Engineer: A tryptophan on a helix stands out in this site on the Stress-response A/B barrel domain-containing protein from Bacillota.

The target sequence is MIRHIFTASIKQGVTEEKLDGLLNAYRSLSEKVPETIQLTVGKNLGWYDTKITMALVADFENEEKWKNFMKNPDHLHIGETAATFLELSSIVVAQIEV

The starting minibinder, 88 residues long, is GKKDLLQAADKLQKAQKKFLKKATGKFKKQVKALMKKVKELKKDIKKAKTQEDLDDIARALVRTAQKLPISPINFDDYLEAKGLKNNQ

Co-folded model of the target and the binder:
Amino acid sequence: MIRHIFTASIKQGVTEEKLDGLLNAYRSLSEKVPETIQLTVGKNLGWYDTKITMALVADFENEEKWKNFMKNPDHLHIGETAATFLELSSIVVAQIEV
Amino acid sequence: GKKDLLQAADKLQKAQKKFLKKATGKFKKQVKALMKKVKELKKDIKKAKTQEDLDDIARALVRTAQKLPISPINFDDYLEAKGLKNNQ
Repeated sequence: MIRHIFTASIKQGVTEEKLDGLLNAYRSLSEKVPETIQLTVGKNLGWYDTKITMALVADFENEEKWKNFMKNPDHLHIGETAATFLELSSIVVAQIEV
Repeated sequence: GKKDLLQAADKLQKAQKKFLKKATGKFKKQVKALMKKVKELKKDIKKAKTQEDLDDIARALVRTAQKLPISPINFDDYLEAKGLKNNQ
């Protein structure tokens, strides 16, 4: 199983309402992309690092299913919206086998 | 801000260089076109005067990044998924 992990910081001036809207848009991908086994997105609780404000974790049966998620038009569209809310240089992405 | 977008563009250029080494034929041309686009976006970042300008550039930078391979399996499959076979 492939676990996709995405973390980012929000830009200064992004309101809580805009952040919540973005997170909810990402949550909707679990319905729109049937290849997702589980998709969780949330705000960093800040127990250690406070630079990162949000994280997304999504699971896929294999790399081919993960690739379908990454090319999905709804996912790509959310990414363009996120470009205006996130500090792009803060983005860190990893894939692990679980 | 401008500093964030320039740093993101630099990261993208590094990734593009890696894909350029593996690209052949028509796909090499496409990777080179994407690299030229990032150079233009960096100039636009430096000239930007408003937050709206920066948001437009950020969206364009993400669209450019979305066209690069993000899977280690197959560069050609990634390009196909990102636009070469997309019949909309």

Analyst: All structures and changes in binding here are computed, with no measurement to confirm them.

Engineer: What do the binder substitutions P69→I and I73→M, in helix 3, do?

Analyst: The modelled interface improves greatly, and this becomes the running best. Neither old residue has a steady contact. Now M73 lies against target W66, K67 and M70, while I69 grazes M70. Binder I70 gains packing, and binder D77 pairs with target K71. Flexible, nonpolar methionine plausibly suits the tryptophan patch, though neither substitution is isolated.

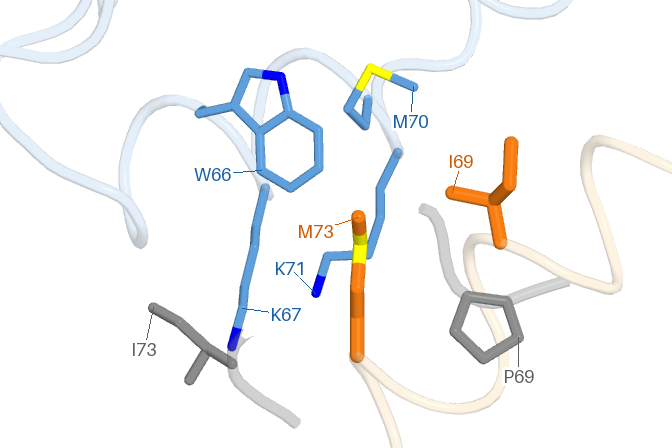
I73→M and P69→I near target W66, K67 and M70, with the old binder overlaid on the new pose, old side chains gray, new ones orange and target residues blue. Throughout, dashed lines are the polar contacts of just the one model drawn; a bond that most other predictions lack is treated as absent in the text.

Engineer: And A8→N, D55→P and A58→R?

Analyst: The design is predicted to bind far worse, with no reliable pose. Before, A8 meets target L88 and S89, A58 meets target A83, and D55 pairs with target K11. Larger residues may crowd the alanine sites, while proline removes a charge and may distort helix 3.

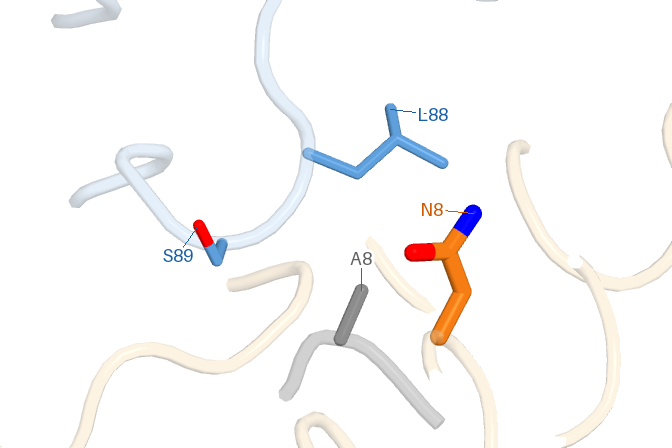
A8→N beside target L88 and S89.

Engineer: What about Q66→M with M73→W?

Analyst: That underperforms badly in silico. M66 touches target M70 and L76 but loses glutamine's hydrogen bond to the L76 backbone. W73 reaches target E63 and gives up M70, and binder D77 loses its salt bridge. The new contacts apparently fail to compensate.

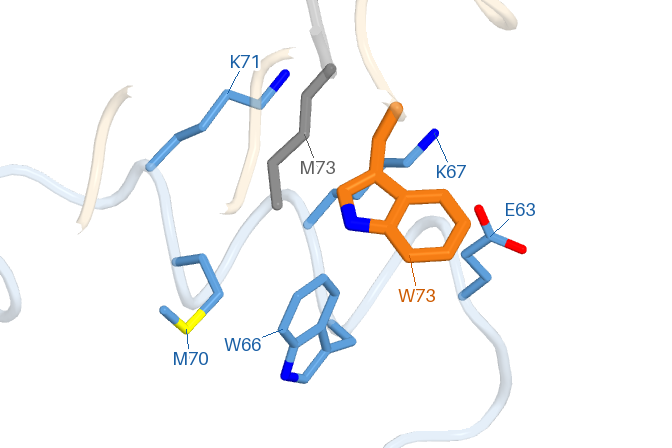
M73→W among target E63, W66, K67 and M70.

Engineer: How do Q51→E and V62→F fare?

Analyst: They are predicted to improve binding, and both carry forward. Q51 only brushes target K11, whereas E51 forms a salt bridge with it. F62 adds target G79 to valine's contacts with A83 and L88, although binder Q66 loses its hydrogen bond. Either the charge pair or the broader packing could be responsible.

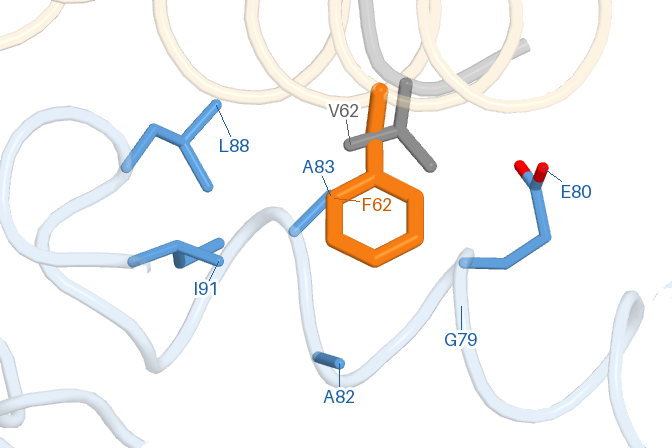
V62→F near target G79, A83 and L88.

Engineer: The next step combines Q7→K, F62→V and M73→I.

Analyst: The modelled interface deteriorates. K7 touches target S89 without glutamine's hydrogen bond, V62 loses target G79, and I73 loses target M70. Binder Q66 regains its hydrogen bond, which seems insufficient to offset these losses.

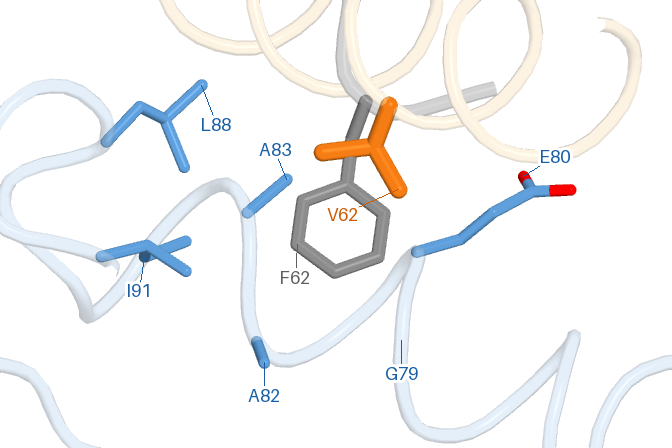
F62→V near target G79, A83 and L88.

Engineer: What happens with D4→V and A58→H?

Analyst: Predicted binding is much weaker, and no dependable pose emerges. D4, in helix 1, hydrogen-bonds to target S89 and the backbone of L88 and S89, which valine's side chain cannot do. Histidine may also be too bulky where A58 meets target A83.

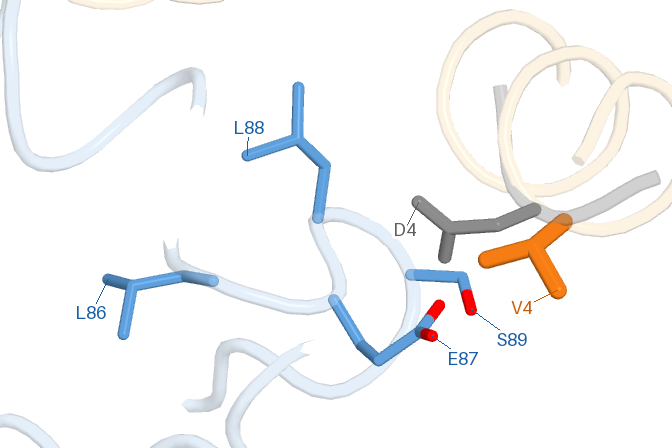
D4→V overlaid on the earlier pose, beside target E87, L88 and S89.

Engineer: And A8→E with E51→D?

Analyst: This pair is predicted to impair binding severely, leaving the binder's placement uncertain. Glutamate puts a charge where A8 rests on hydrophobic target L88, and aspartate may be too short to preserve E51's salt bridge to target K11.

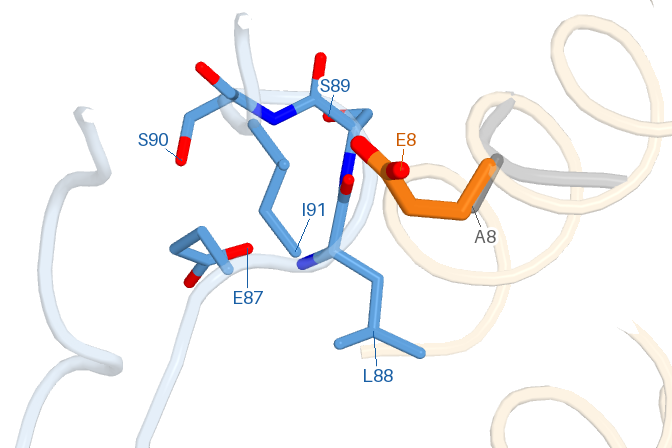
A8→E overlaid on the earlier pose, near target L88 and S89.

Engineer: What comes of F62→E and Q66→M?

Analyst: The variant heavily underperforms in silico and has no convincing pose. F62 covers target G79, A83 and L88, a nonpolar surface where burying a carboxylate is probably costly. Replacing Q66, which lies against target L76, may contribute.

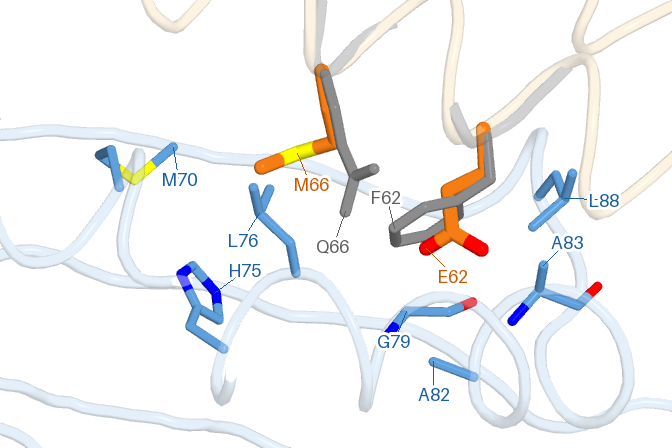
F62→E and Q66→M overlaid on the earlier pose, near target L76, G79, A83 and L88.

Engineer: How about E51→K and A58→R?

Analyst: That design is predicted to bind far more weakly, and its contacts cannot be assigned. Lysine would repel target K11, which E51 attracts, and arginine may not fit where alanine sits against target A83.

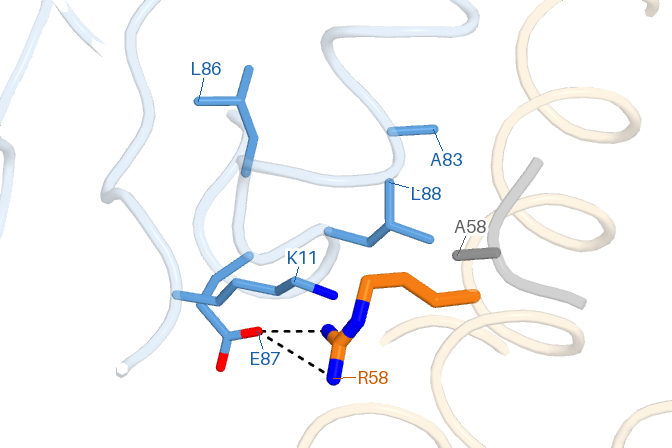
A58→R near target K11, A83 and L88.

Engineer: What about F62→Y with I70→T?

Analyst: The modelled interface deteriorates sharply. Y62 keeps target G79 and A83 but trades L88 for L76 and E80, perhaps to accommodate its hydroxyl. T70 keeps target K71 and picks up target M70, which binder M73 loses. Either disturbance to the hydrophobic packing could matter.

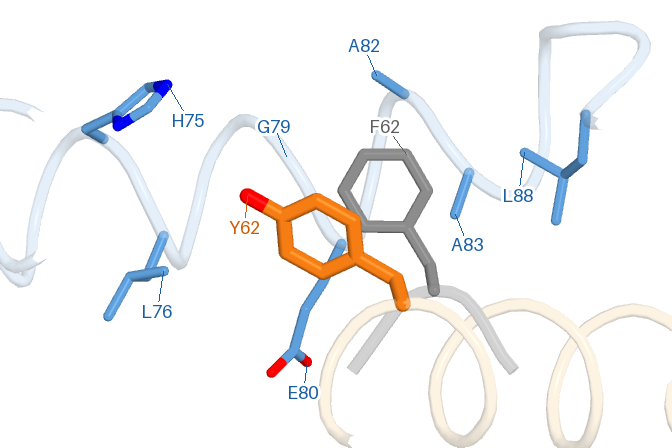
F62→Y among target L76, G79, E80, A83 and L88.

Engineer: And A58→M with R59→N?

Analyst: Binding is predicted to be far worse, without a trustworthy pose. R59 lies along target E80 and T84 and hydrogen-bonds to the E80 backbone. Asparagine probably lacks that reach, and methionine may overfill the space beside target A83.

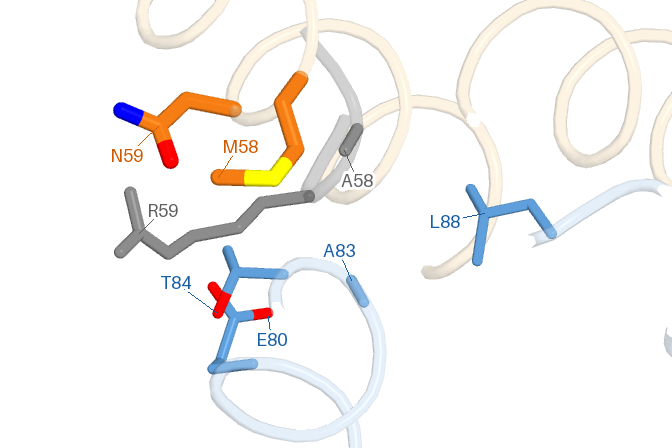
R59→N and A58→M overlaid on the earlier pose, near target E80, A83 and T84.

Engineer: What do L5→E and I69→V do?

Analyst: They are predicted to impair binding greatly. L5 rests on target L88, but E5 turns to target K11, and binder E51 and D55 lose their salt bridges to that lysine. V69 settles against target W66, which I69 only skims. The new charge pair seems to displace existing ones while sacrificing hydrophobic contact.

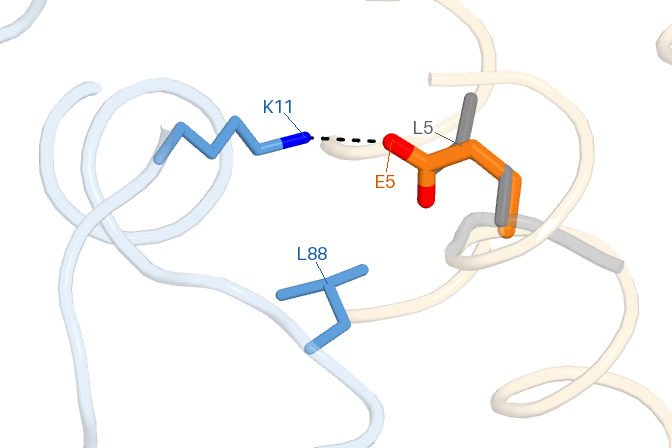
L5→E with target K11 and L88.

Engineer: The next step brings D56→N, F62→V and P72→M.

Analyst: It outperforms the running best in silico and replaces it. Binder positions 56 and 72 have no stable target contact before or after. V62 loses target G79, while binder Q66 recovers its hydrogen bond, and binder R63 and I69 gain packing against target E80 and M70, respectively. The contacts do not single out a cause, but phenylalanine is evidently dispensable here.

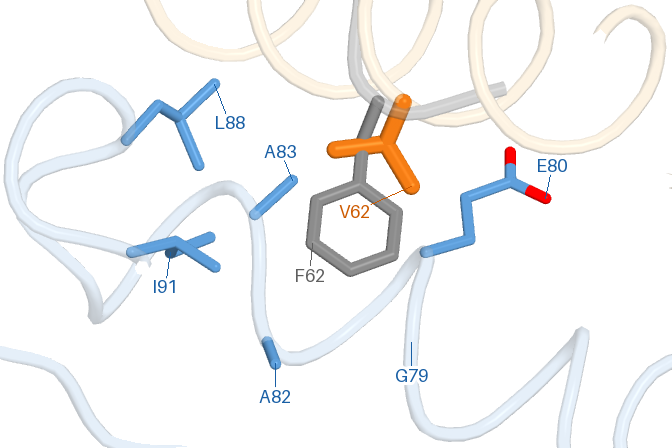
F62→V beside target G79, E80, A83 and L88.

Engineer: What about the binder's own K11→N, with A58→E?

Analyst: The design is predicted to bind more weakly. Binder K11 hydrogen-bonds to the backbone of target S89 and I91, whereas the shorter N11 hardly reaches S89. E58 gains target L88 and a salt bridge to target K11, but binder L5 loses its packing and Q7 its hydrogen bond. Loosening helix 1 probably outweighs the gains.

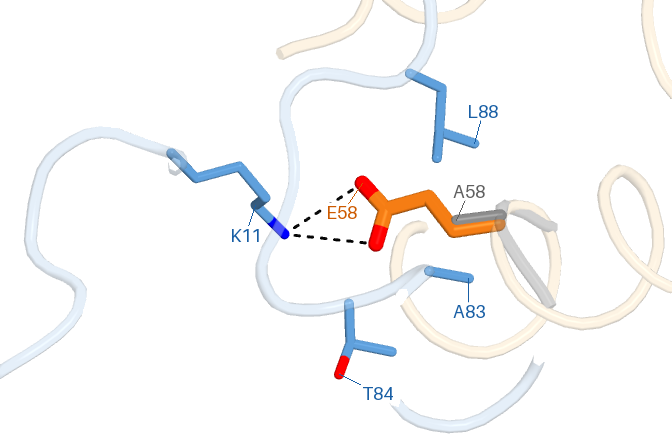
A58→E near target K11, A83 and L88.

Engineer: And Q7→S with I69→Y?

Analyst: Predicted binding is essentially unchanged, so the running best stays. S7 loses the hydrogen bond to target S89, and Y69 loses the contact with target M70, suggesting that neither interaction is essential.

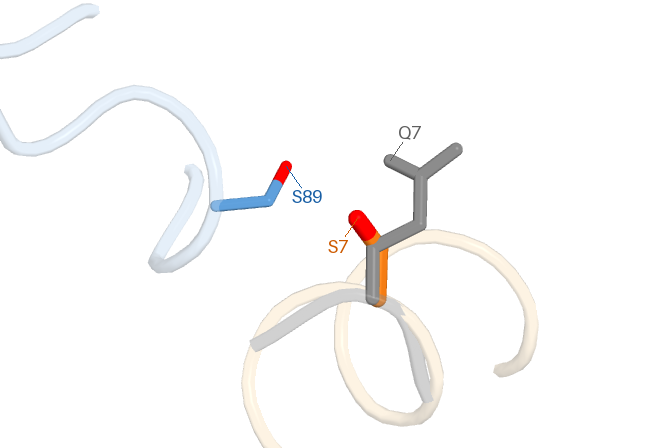
Q7→S beside target S89.

Engineer: How do L5→P and D77→I fare?

Analyst: They underperform in silico. P5 loses leucine's contact with target L88 and may disturb helix 1. Uncharged I77 cannot keep aspartate's salt bridges to target K67 and K71. Either loss could account for the result.

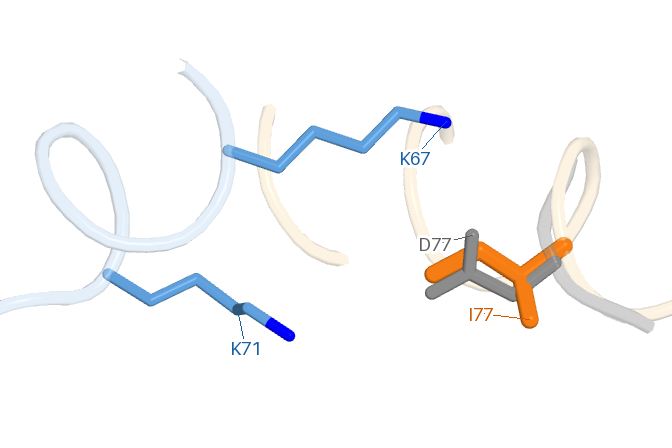
D77→I near target K67 and K71.

Engineer: What follows from M73→E, D76→N and D77→R?

Analyst: The modelled interface deteriorates greatly. E73 loses target W66 and M70, N76 loses a salt bridge to target K67, and R77 puts a positive charge near target K71, where aspartate pairs with both lysines. Packing and charge matching appear to suffer together.

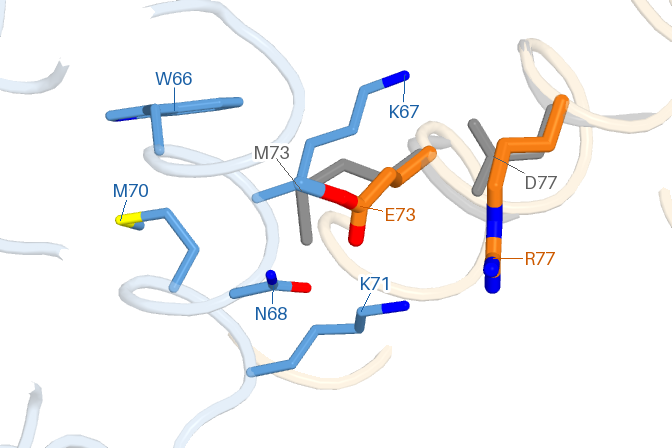
M73→E and D77→R near target W66, K67, M70 and K71.

Engineer: And Q7→N, A58→V and D76→I?

Analyst: This variant is predicted to bind much worse. N7 loses the hydrogen bond to target S89, and I76 the salt bridge to target K67. V58 extends from target A83 onto T84 and L88, while binder V62 loses L88, so even modest bulk may shift helix 3.

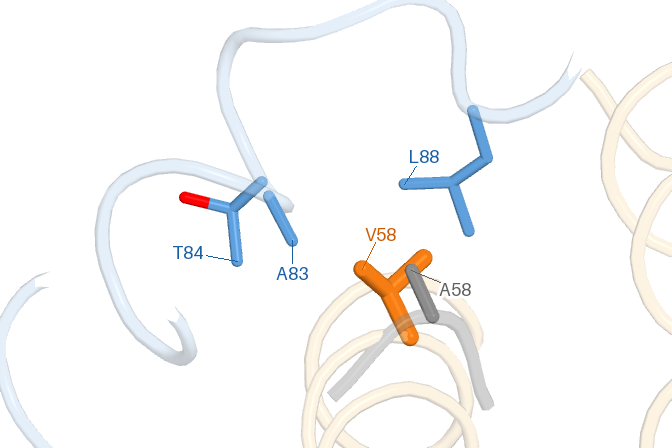
A58→V beside target A83, T84 and L88.

Engineer: Which design is best overall?

Analyst: The one from step 13, which is predicted to bind far more tightly than the start, with a confidently modelled interface. It carries Q51→E, D56→N, P69→I, P72→M and I73→M, with position 62 back to valine.

Its sequence is GKKDLLQAADKLQKAQKKFLKKATGKFKKQVKALMKKVKELKKDIKKAKTEEDLDNIARALVRTAQKLIISMMNFDDYLEAKGLKNNQ

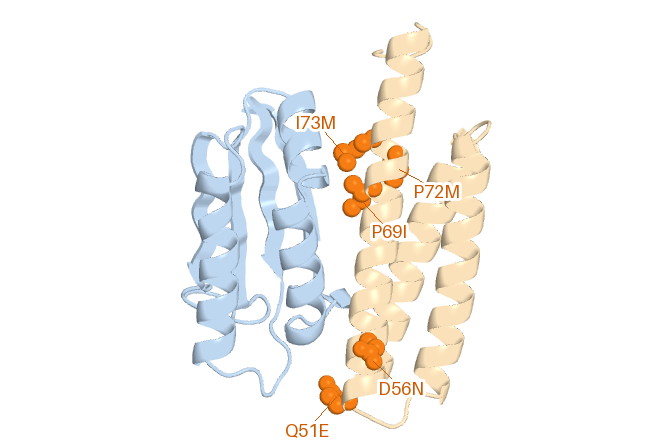
The whole final complex, with the target pale blue, the binder pale orange and side chains that differ from the start as orange spheres.

Engineer: What does this target want from a binder?

Analyst: The substitutions come in groups, so individual preferences are inferences. In binder helix 1, the predictions favor D4 and K11 for hydrogen bonds to the target backbone around S89, with nonpolar L5 and small A8 against target L88. In helix 3, they favor small A58 and hydrophobic valine or phenylalanine at 62 over target A83, long R59 along target E80 and T84, and glutamine at 66 beside target L76. Flexible, nonpolar M73 suits target W66 and M70.

Around that packing, they favor acidic binder residues facing the target's lysines: E51 and D55 toward K11, and D76 and D77 toward the K67 and K71 patch. Binder positions 7 and 69 look more tolerant. The predictions argue against extra bulk at binder positions 8 and 58, charge at 5, 62 or 73, proline at 5 or 55, and positive side chains opposite those lysines.